Side-chain substitutions in a nanobody directed at Bacteroides serine acetyltransferase

A lysine on one strand of the target stood out in the starting model, because it met both an aromatic ring and an acidic side chain of the binder. The target was serine acetyltransferase from Bacteroides, and the binder was a nanobody (VHH). All structures and outcomes described here were computed from models of the interface, and none was measured.

Target sequence: MNIGHDIQMEHAFNTFLNAKSIGDHFRCFHNVTLGQKNGKTPTIGNNVVVSCGASILGDCIIGDNVIIGAGCVVVKSVPANSTIIGNPAVIVKKEGIKTYELL

Starting nanobody: DVQLVESGGGLVQAGGSLGLSCAASGTTSGFLFMGWYRQAPGKQREMVATSNLNGNTYYADSAKGRFTISRDNAKNTVYLQMNSLKPEDTAVYYCNYDRESSSGRLLDYWGQGTQVTVSS

Residues are numbered sequentially along each chain, without an antibody scheme. The lysine was target K93, and its binder partners were F33 in CDR1 and D98 in CDR3. The binder's CDR2 lay against target loops bearing N47, N65 and N81, while CDR3 also reached target A70, V92 and K98. Each round altered the incumbent, the best design up to that point, and was judged against it.

1. The predicted effect of Y58->F was that binding became neither stronger nor weaker. This CDR2 ring still rested against target N81, E95 and G96 but lost its hydrogen bond to N81, suggesting that the hydroxyl contributed little. The starting design remained the incumbent.

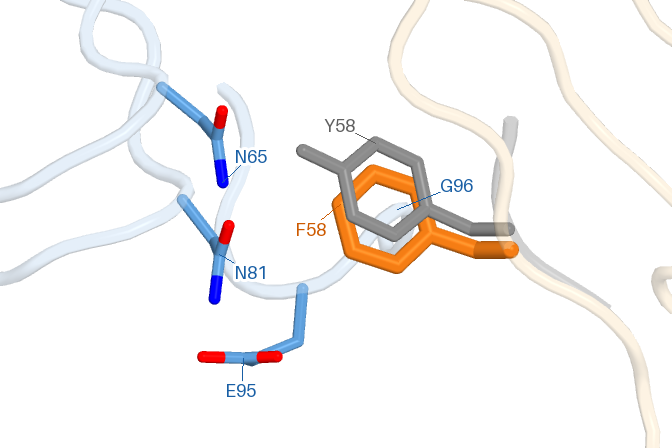
Y58->F beside target N65, N81, E95 and G96, with the old side chain in gray, the new one in orange and target residues in blue. In every panel, a dashed line is a polar contact in that particular model; the description keeps to bonds found in a majority of the models.

2. The predicted effect of L32->T + E100->N on binding was strongly negative. In the incumbent, L32 of CDR1 only grazed target T83 and I85, whereas E100 of CDR3 lay against target G69, A70 and I85 and hydrogen-bonded to the A70 backbone. The variant could not be placed reliably, and the loss could not be assigned to either substitution.

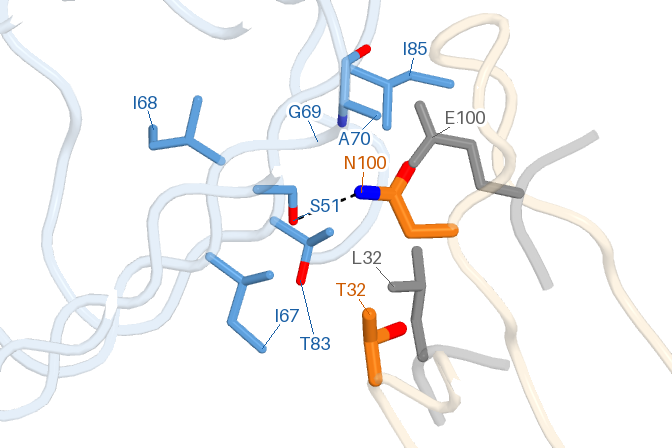
L32->T + E100->N near target G69, A70, T83 and I85.

3. With L106->F, modelled binding moved sharply downward. The CDR3 leucine had made a hydrophobic contact with target V92, and the variant had no dependable binding geometry. A larger, rigid ring may have fitted this strand surface poorly.

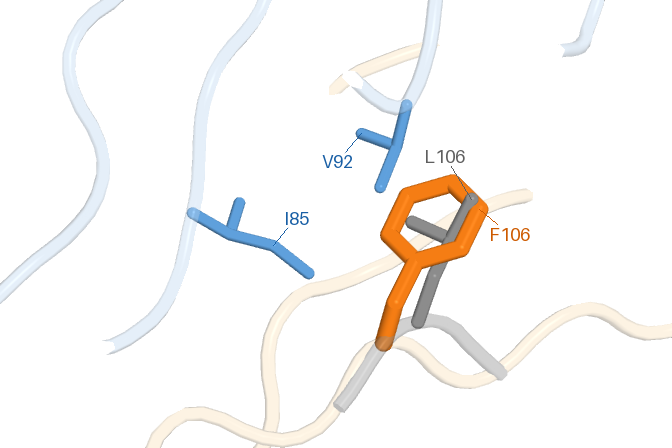
L106->F with target I85 and V92.

4. The predicted affinity of the F33->L variant came out far behind that of the incumbent. Binder F33 had lain against target K93, and with leucine the complex became uncertain. A flat ring probably supported the lysine's long hydrocarbon stem better than a smaller, branched group could.

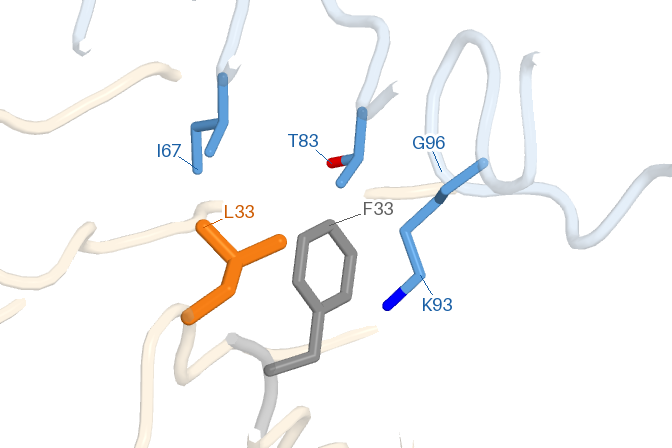
F33->L among target I67, T83, K93 and G96.

5. For D98->W, the computed verdict was much worse. Binder D98 had formed salt bridges with target K93 and K98. Tryptophan removed the charge and added considerable bulk, either of which might explain why no trustworthy complex emerged.

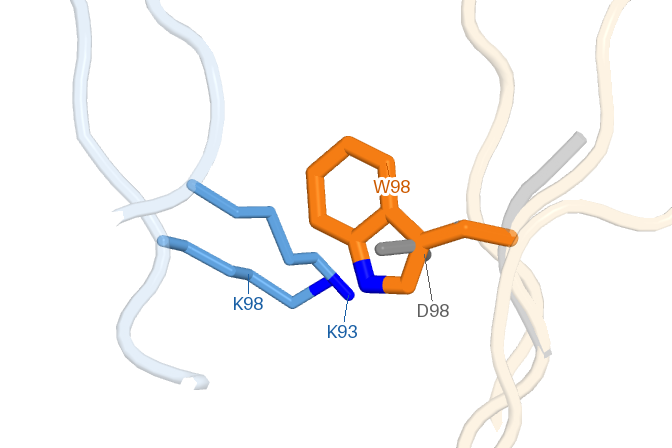
D98->W with target K93 and K98, the variant laid onto the earlier design's pose.

6. If N96->W were made, binding would be expected to suffer. The CDR3 asparagine had hydrogen-bonded to target K98, an acceptor role that tryptophan cannot take over. This explanation remained tentative, since the variant's placement was uncertain.

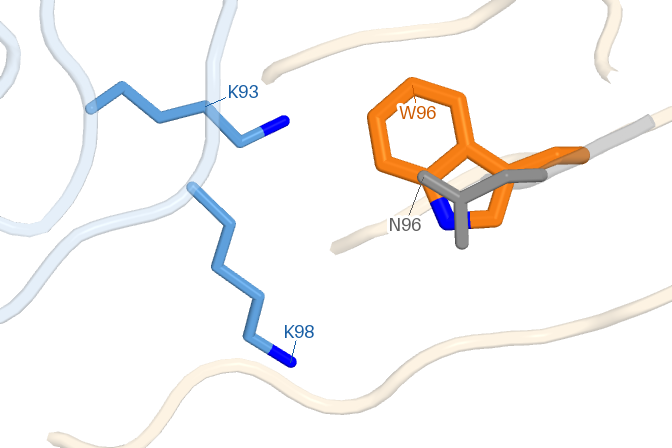
N96->W beside target K93 and K98.

7. Y58->H was predicted to weaken binding. Tyrosine had covered target N81, E95 and G96, while histidine gave no reliable arrangement. As phenylalanine had been tolerated, this patch appeared to prefer a larger, less polar ring than histidine's.

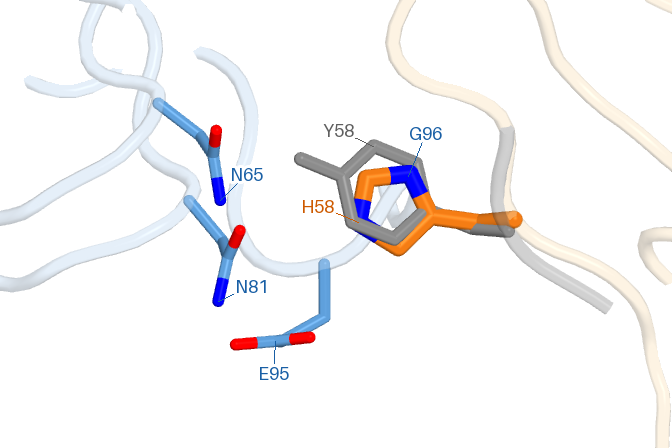
Y58->H with target N65, N81, E95 and G96.

8. The modelled effect of E100->L was strongly negative. Leucine could not reproduce the glutamate's hydrogen bond to the backbone of target A70, and the binder's position became doubtful. The loop seemed to need a polar acceptor with sufficient reach, a reading compatible with round 2.

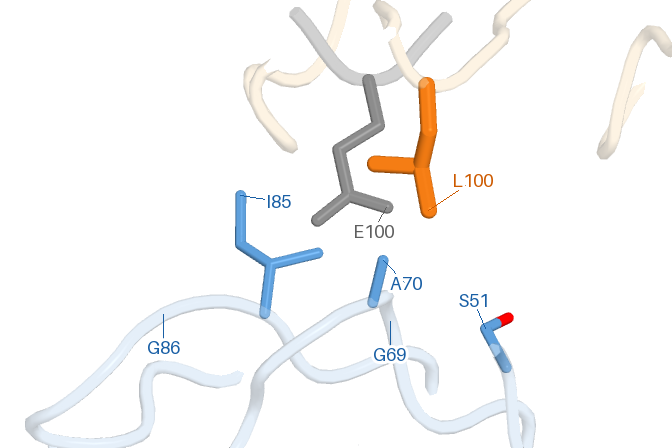
E100->L near target G69, A70, I85 and G86.

9. With G55->L, predicted binding moved sharply upward. Neither residue at this CDR2 position touched the target consistently, so direct contact did not explain the gain. Elsewhere, binder T50 and L53 gained contacts with target G96 and V49, respectively, while binder N96 and D98 lost their bonds to target K98. Replacing a flexible glycine may have reshaped or steadied the loop. The variant became the incumbent.

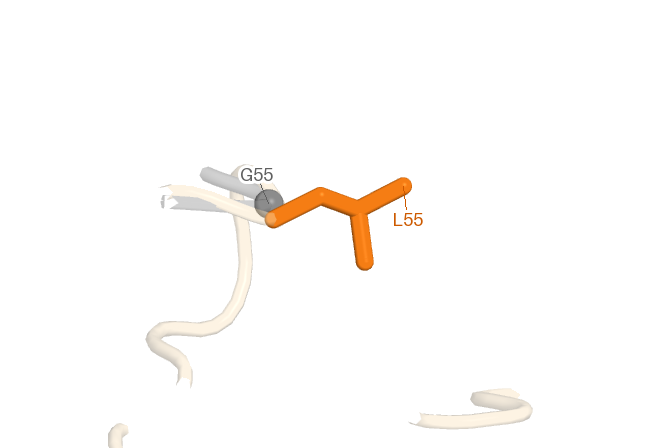
G55->L, with no target residue close enough to be drawn.

10. The predicted affinity of the F33->Y variant came out ahead of the incumbent's. The ring, which by now touched target T83 as well as K93, kept both contacts and added a hydrogen bond to T83. That bond plausibly outweighed the loss of binder L53's contact with target V49 and binder N56's hydrogen bond to target N65. The substitution was carried forward.

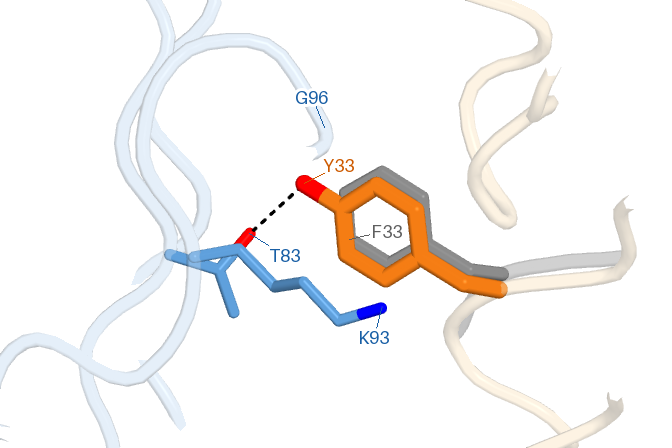
F33->Y with target T83, K93 and G96.

11. For G104->D, the computed verdict was no real difference. The CDR3 glycine had only skimmed target I85 and G86, whereas aspartate contacted target V90 and Y100 and hydrogen-bonded to the latter. The added contacts brought no net benefit, perhaps because stripping water from a carboxylate is costly. The incumbent was kept.

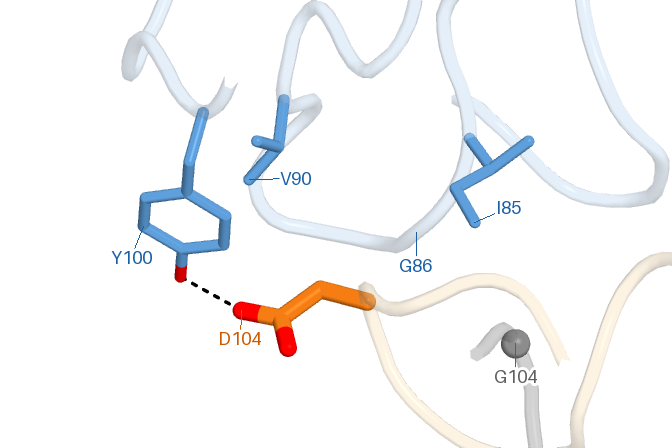
G104->D with target I85, G86, V90 and Y100, the old binder laid onto the new pose.

12. If Y33->L were made, binding would be expected to be severely compromised. Leucine lacked both the ring that met target T83 and K93 and the hydroxyl that bonded to T83, and the variant could not be positioned with confidence. Together with round 4, this pointed to a need for an aromatic residue.

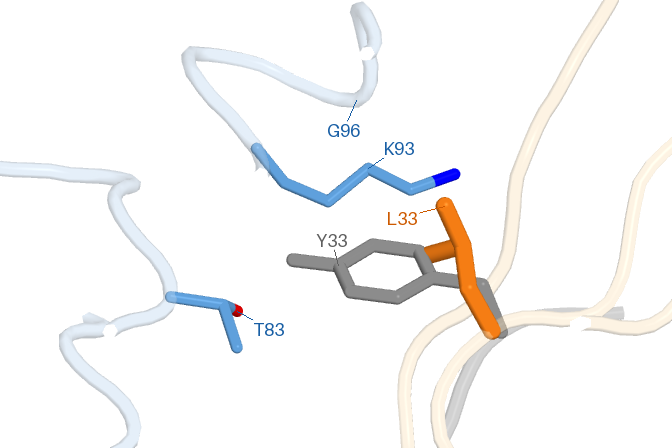
Y33->L with target T83, K93 and G96, the variant laid onto the earlier design's pose.

13. N56->A + Y58->F was predicted to strengthen binding. In CDR2, alanine preserved the contact with target N65, and phenylalanine stayed against target N81, E95 and G96 without the hydrogen bond. Nearby, binder N54 gained hydrogen bonds to target R27 and the H25 backbone and rearranged its bonding to target N47, which may account for the improvement. Y58->F had been neutral in an earlier background and N56->A was not tested alone, so neither could take sole credit. Both entered the incumbent.

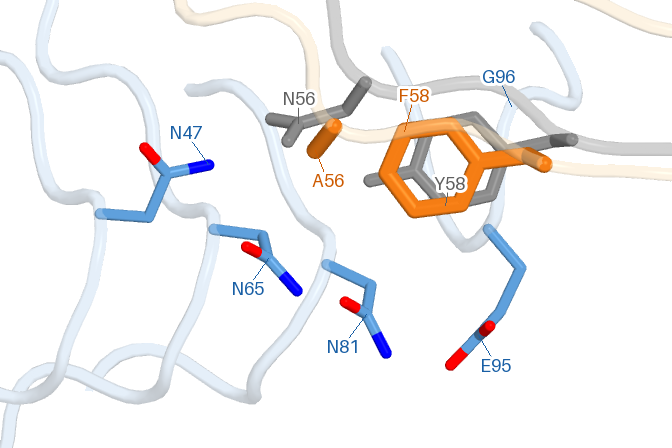
N56->A + Y58->F with target N47, N65, N81, E95 and G96.

14. The predicted effect of N54->Y was strongly negative. The CDR2 asparagine had hydrogen-bonded to target H25, R27 and N47. Tyrosine leaned against target R27, V49 and I67 but made none of those bonds, and its ring contacts were apparently a poor exchange.

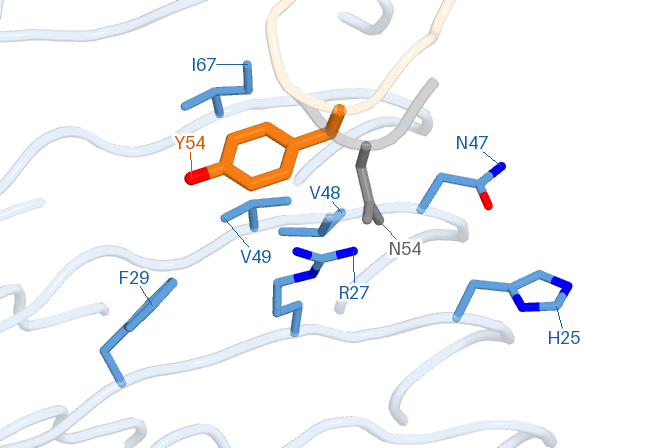
N54->Y among target H25, R27, N47, V49 and I67.

15. With A56->R + R105->G, modelled binding moved downward. Binder R56 touched target N47 as well as N65, while CDR3 position 105 remained in marginal contact with target I85. Binder N54 lost its bond to target R27 and exchanged its existing N47 bonds for one to that residue's backbone. Crowding by the new arginine was a possible cause, although the substitutions were not separated.

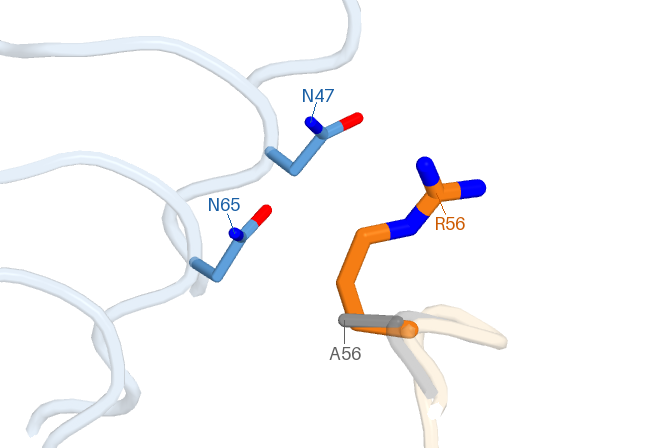
A56->R beside target N47 and N65.

16. The predicted affinity of the Y33->Q + N54->W variant fell far behind the incumbent's. The pair removed the ring facing target T83 and K93 and the small amide bonded near target R27 and N47. No credible complex was obtained, and either change could have been responsible.

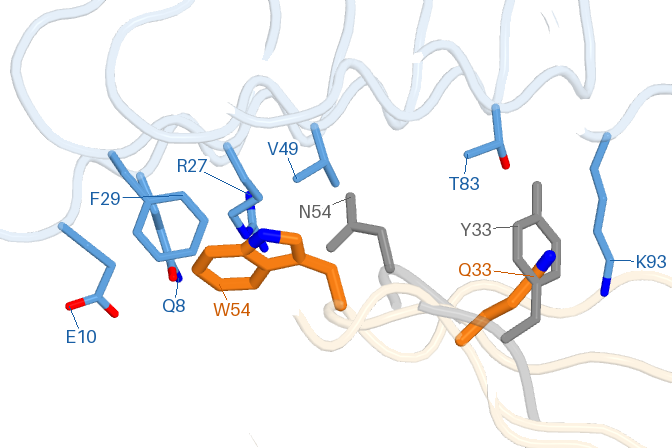
Y33->Q + N54->W with target R27, F29, V49, T83 and K93.

17. For L32->R, the computed verdict was much worse. Leucine had only brushed target I67 and T83, whereas arginine pressed against I67 and hydrogen-bonded to target S51. However, binder Y33 lost its packing against target T83, binder N54 a hydrogen bond to target N47, and binder F58 its contact with target G96. Accommodating the long, charged side chain seemed to disturb more valuable interactions.

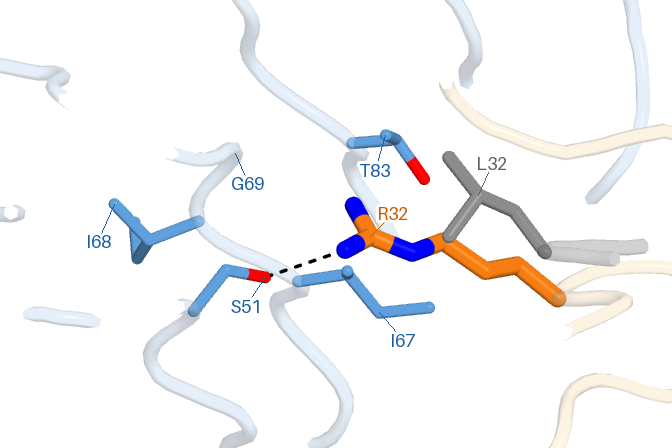
L32->R near target S51, I67, G69 and T83.

18. If R105->E were made, binding would be expected to remain almost untouched. Both side chains made only glancing contact with target I85. Tolerance of a charge reversal suggested that this position contributed little to the interface, and the incumbent was retained.

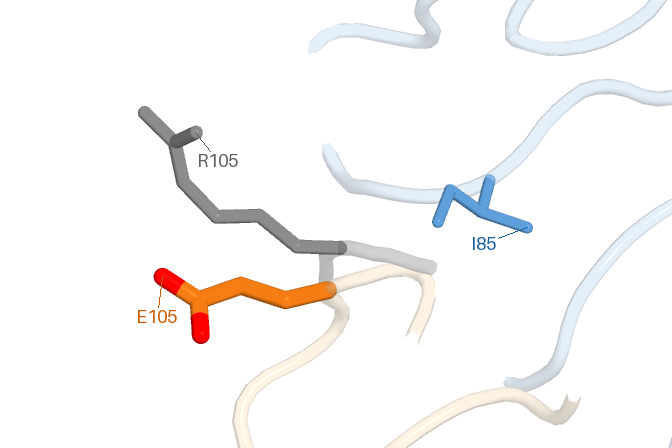
R105->E beside target I85.

19. N54->F was predicted to weaken binding greatly. Like tyrosine, phenylalanine settled against target R27, V49 and I67 and gave up the hydrogen bonds to H25, R27 and N47. Binder A56 also lost touch with target N65. The agreement between the two rings implicated the exchange of a small amide for an aromatic group, with or without a hydroxyl.

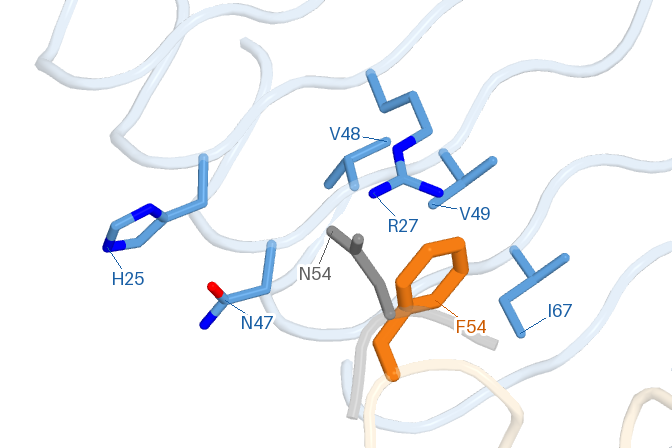
N54->F among target H25, R27, N47, V49 and I67.

The best design overall was the incumbent established in round 13, carrying F33->Y + G55->L + N56->A + Y58->F. Its predicted binding was far better than that of the starting nanobody, and its interface was modelled with confidence.

Final nanobody: DVQLVESGGGLVQAGGSLGLSCAASGTTSGFLYMGWYRQAPGKQREMVATSNLNLATFYADSAKGRFTISRDNAKNTVYLQMNSLKPEDTAVYYCNYDRESSSGRLLDYWGQGTQVTVSS

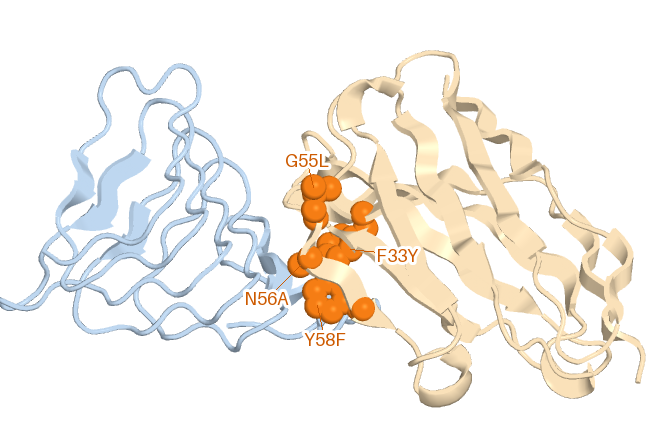
The whole final complex, with the target in pale blue, the binder in pale orange and the side chains that differ from the start as orange spheres.

The predictions favored an aromatic residue at binder position 33, preferably tyrosine, to lie against target K93 and bond to T83. They favored asparagine at binder 54 for target H25, R27 and N47, and phenylalanine or tyrosine at binder 58 for target N81, E95 and G96. Leucine was much preferred to glycine at binder 55, apparently for an indirect reason, and alanine at 56 did well in company with F58. In CDR3, the models favored keeping D98 opposite target K93, E100 at the backbone of target A70, and L106 against target V92. Binder D108 formed a salt bridge with target K98 in the final model, but was never varied.

The same predictions argued against leucine at binder 33 or 100, histidine at 58, arginine at 32, and the large rings tried at 54, 96, 98 and 106. Acidic residues at 104 and 105 offered no clear gain. On this surface, the models favored a new contact only when the central aromatic contacts and the hydrogen bonding around binder N54 survived alongside it.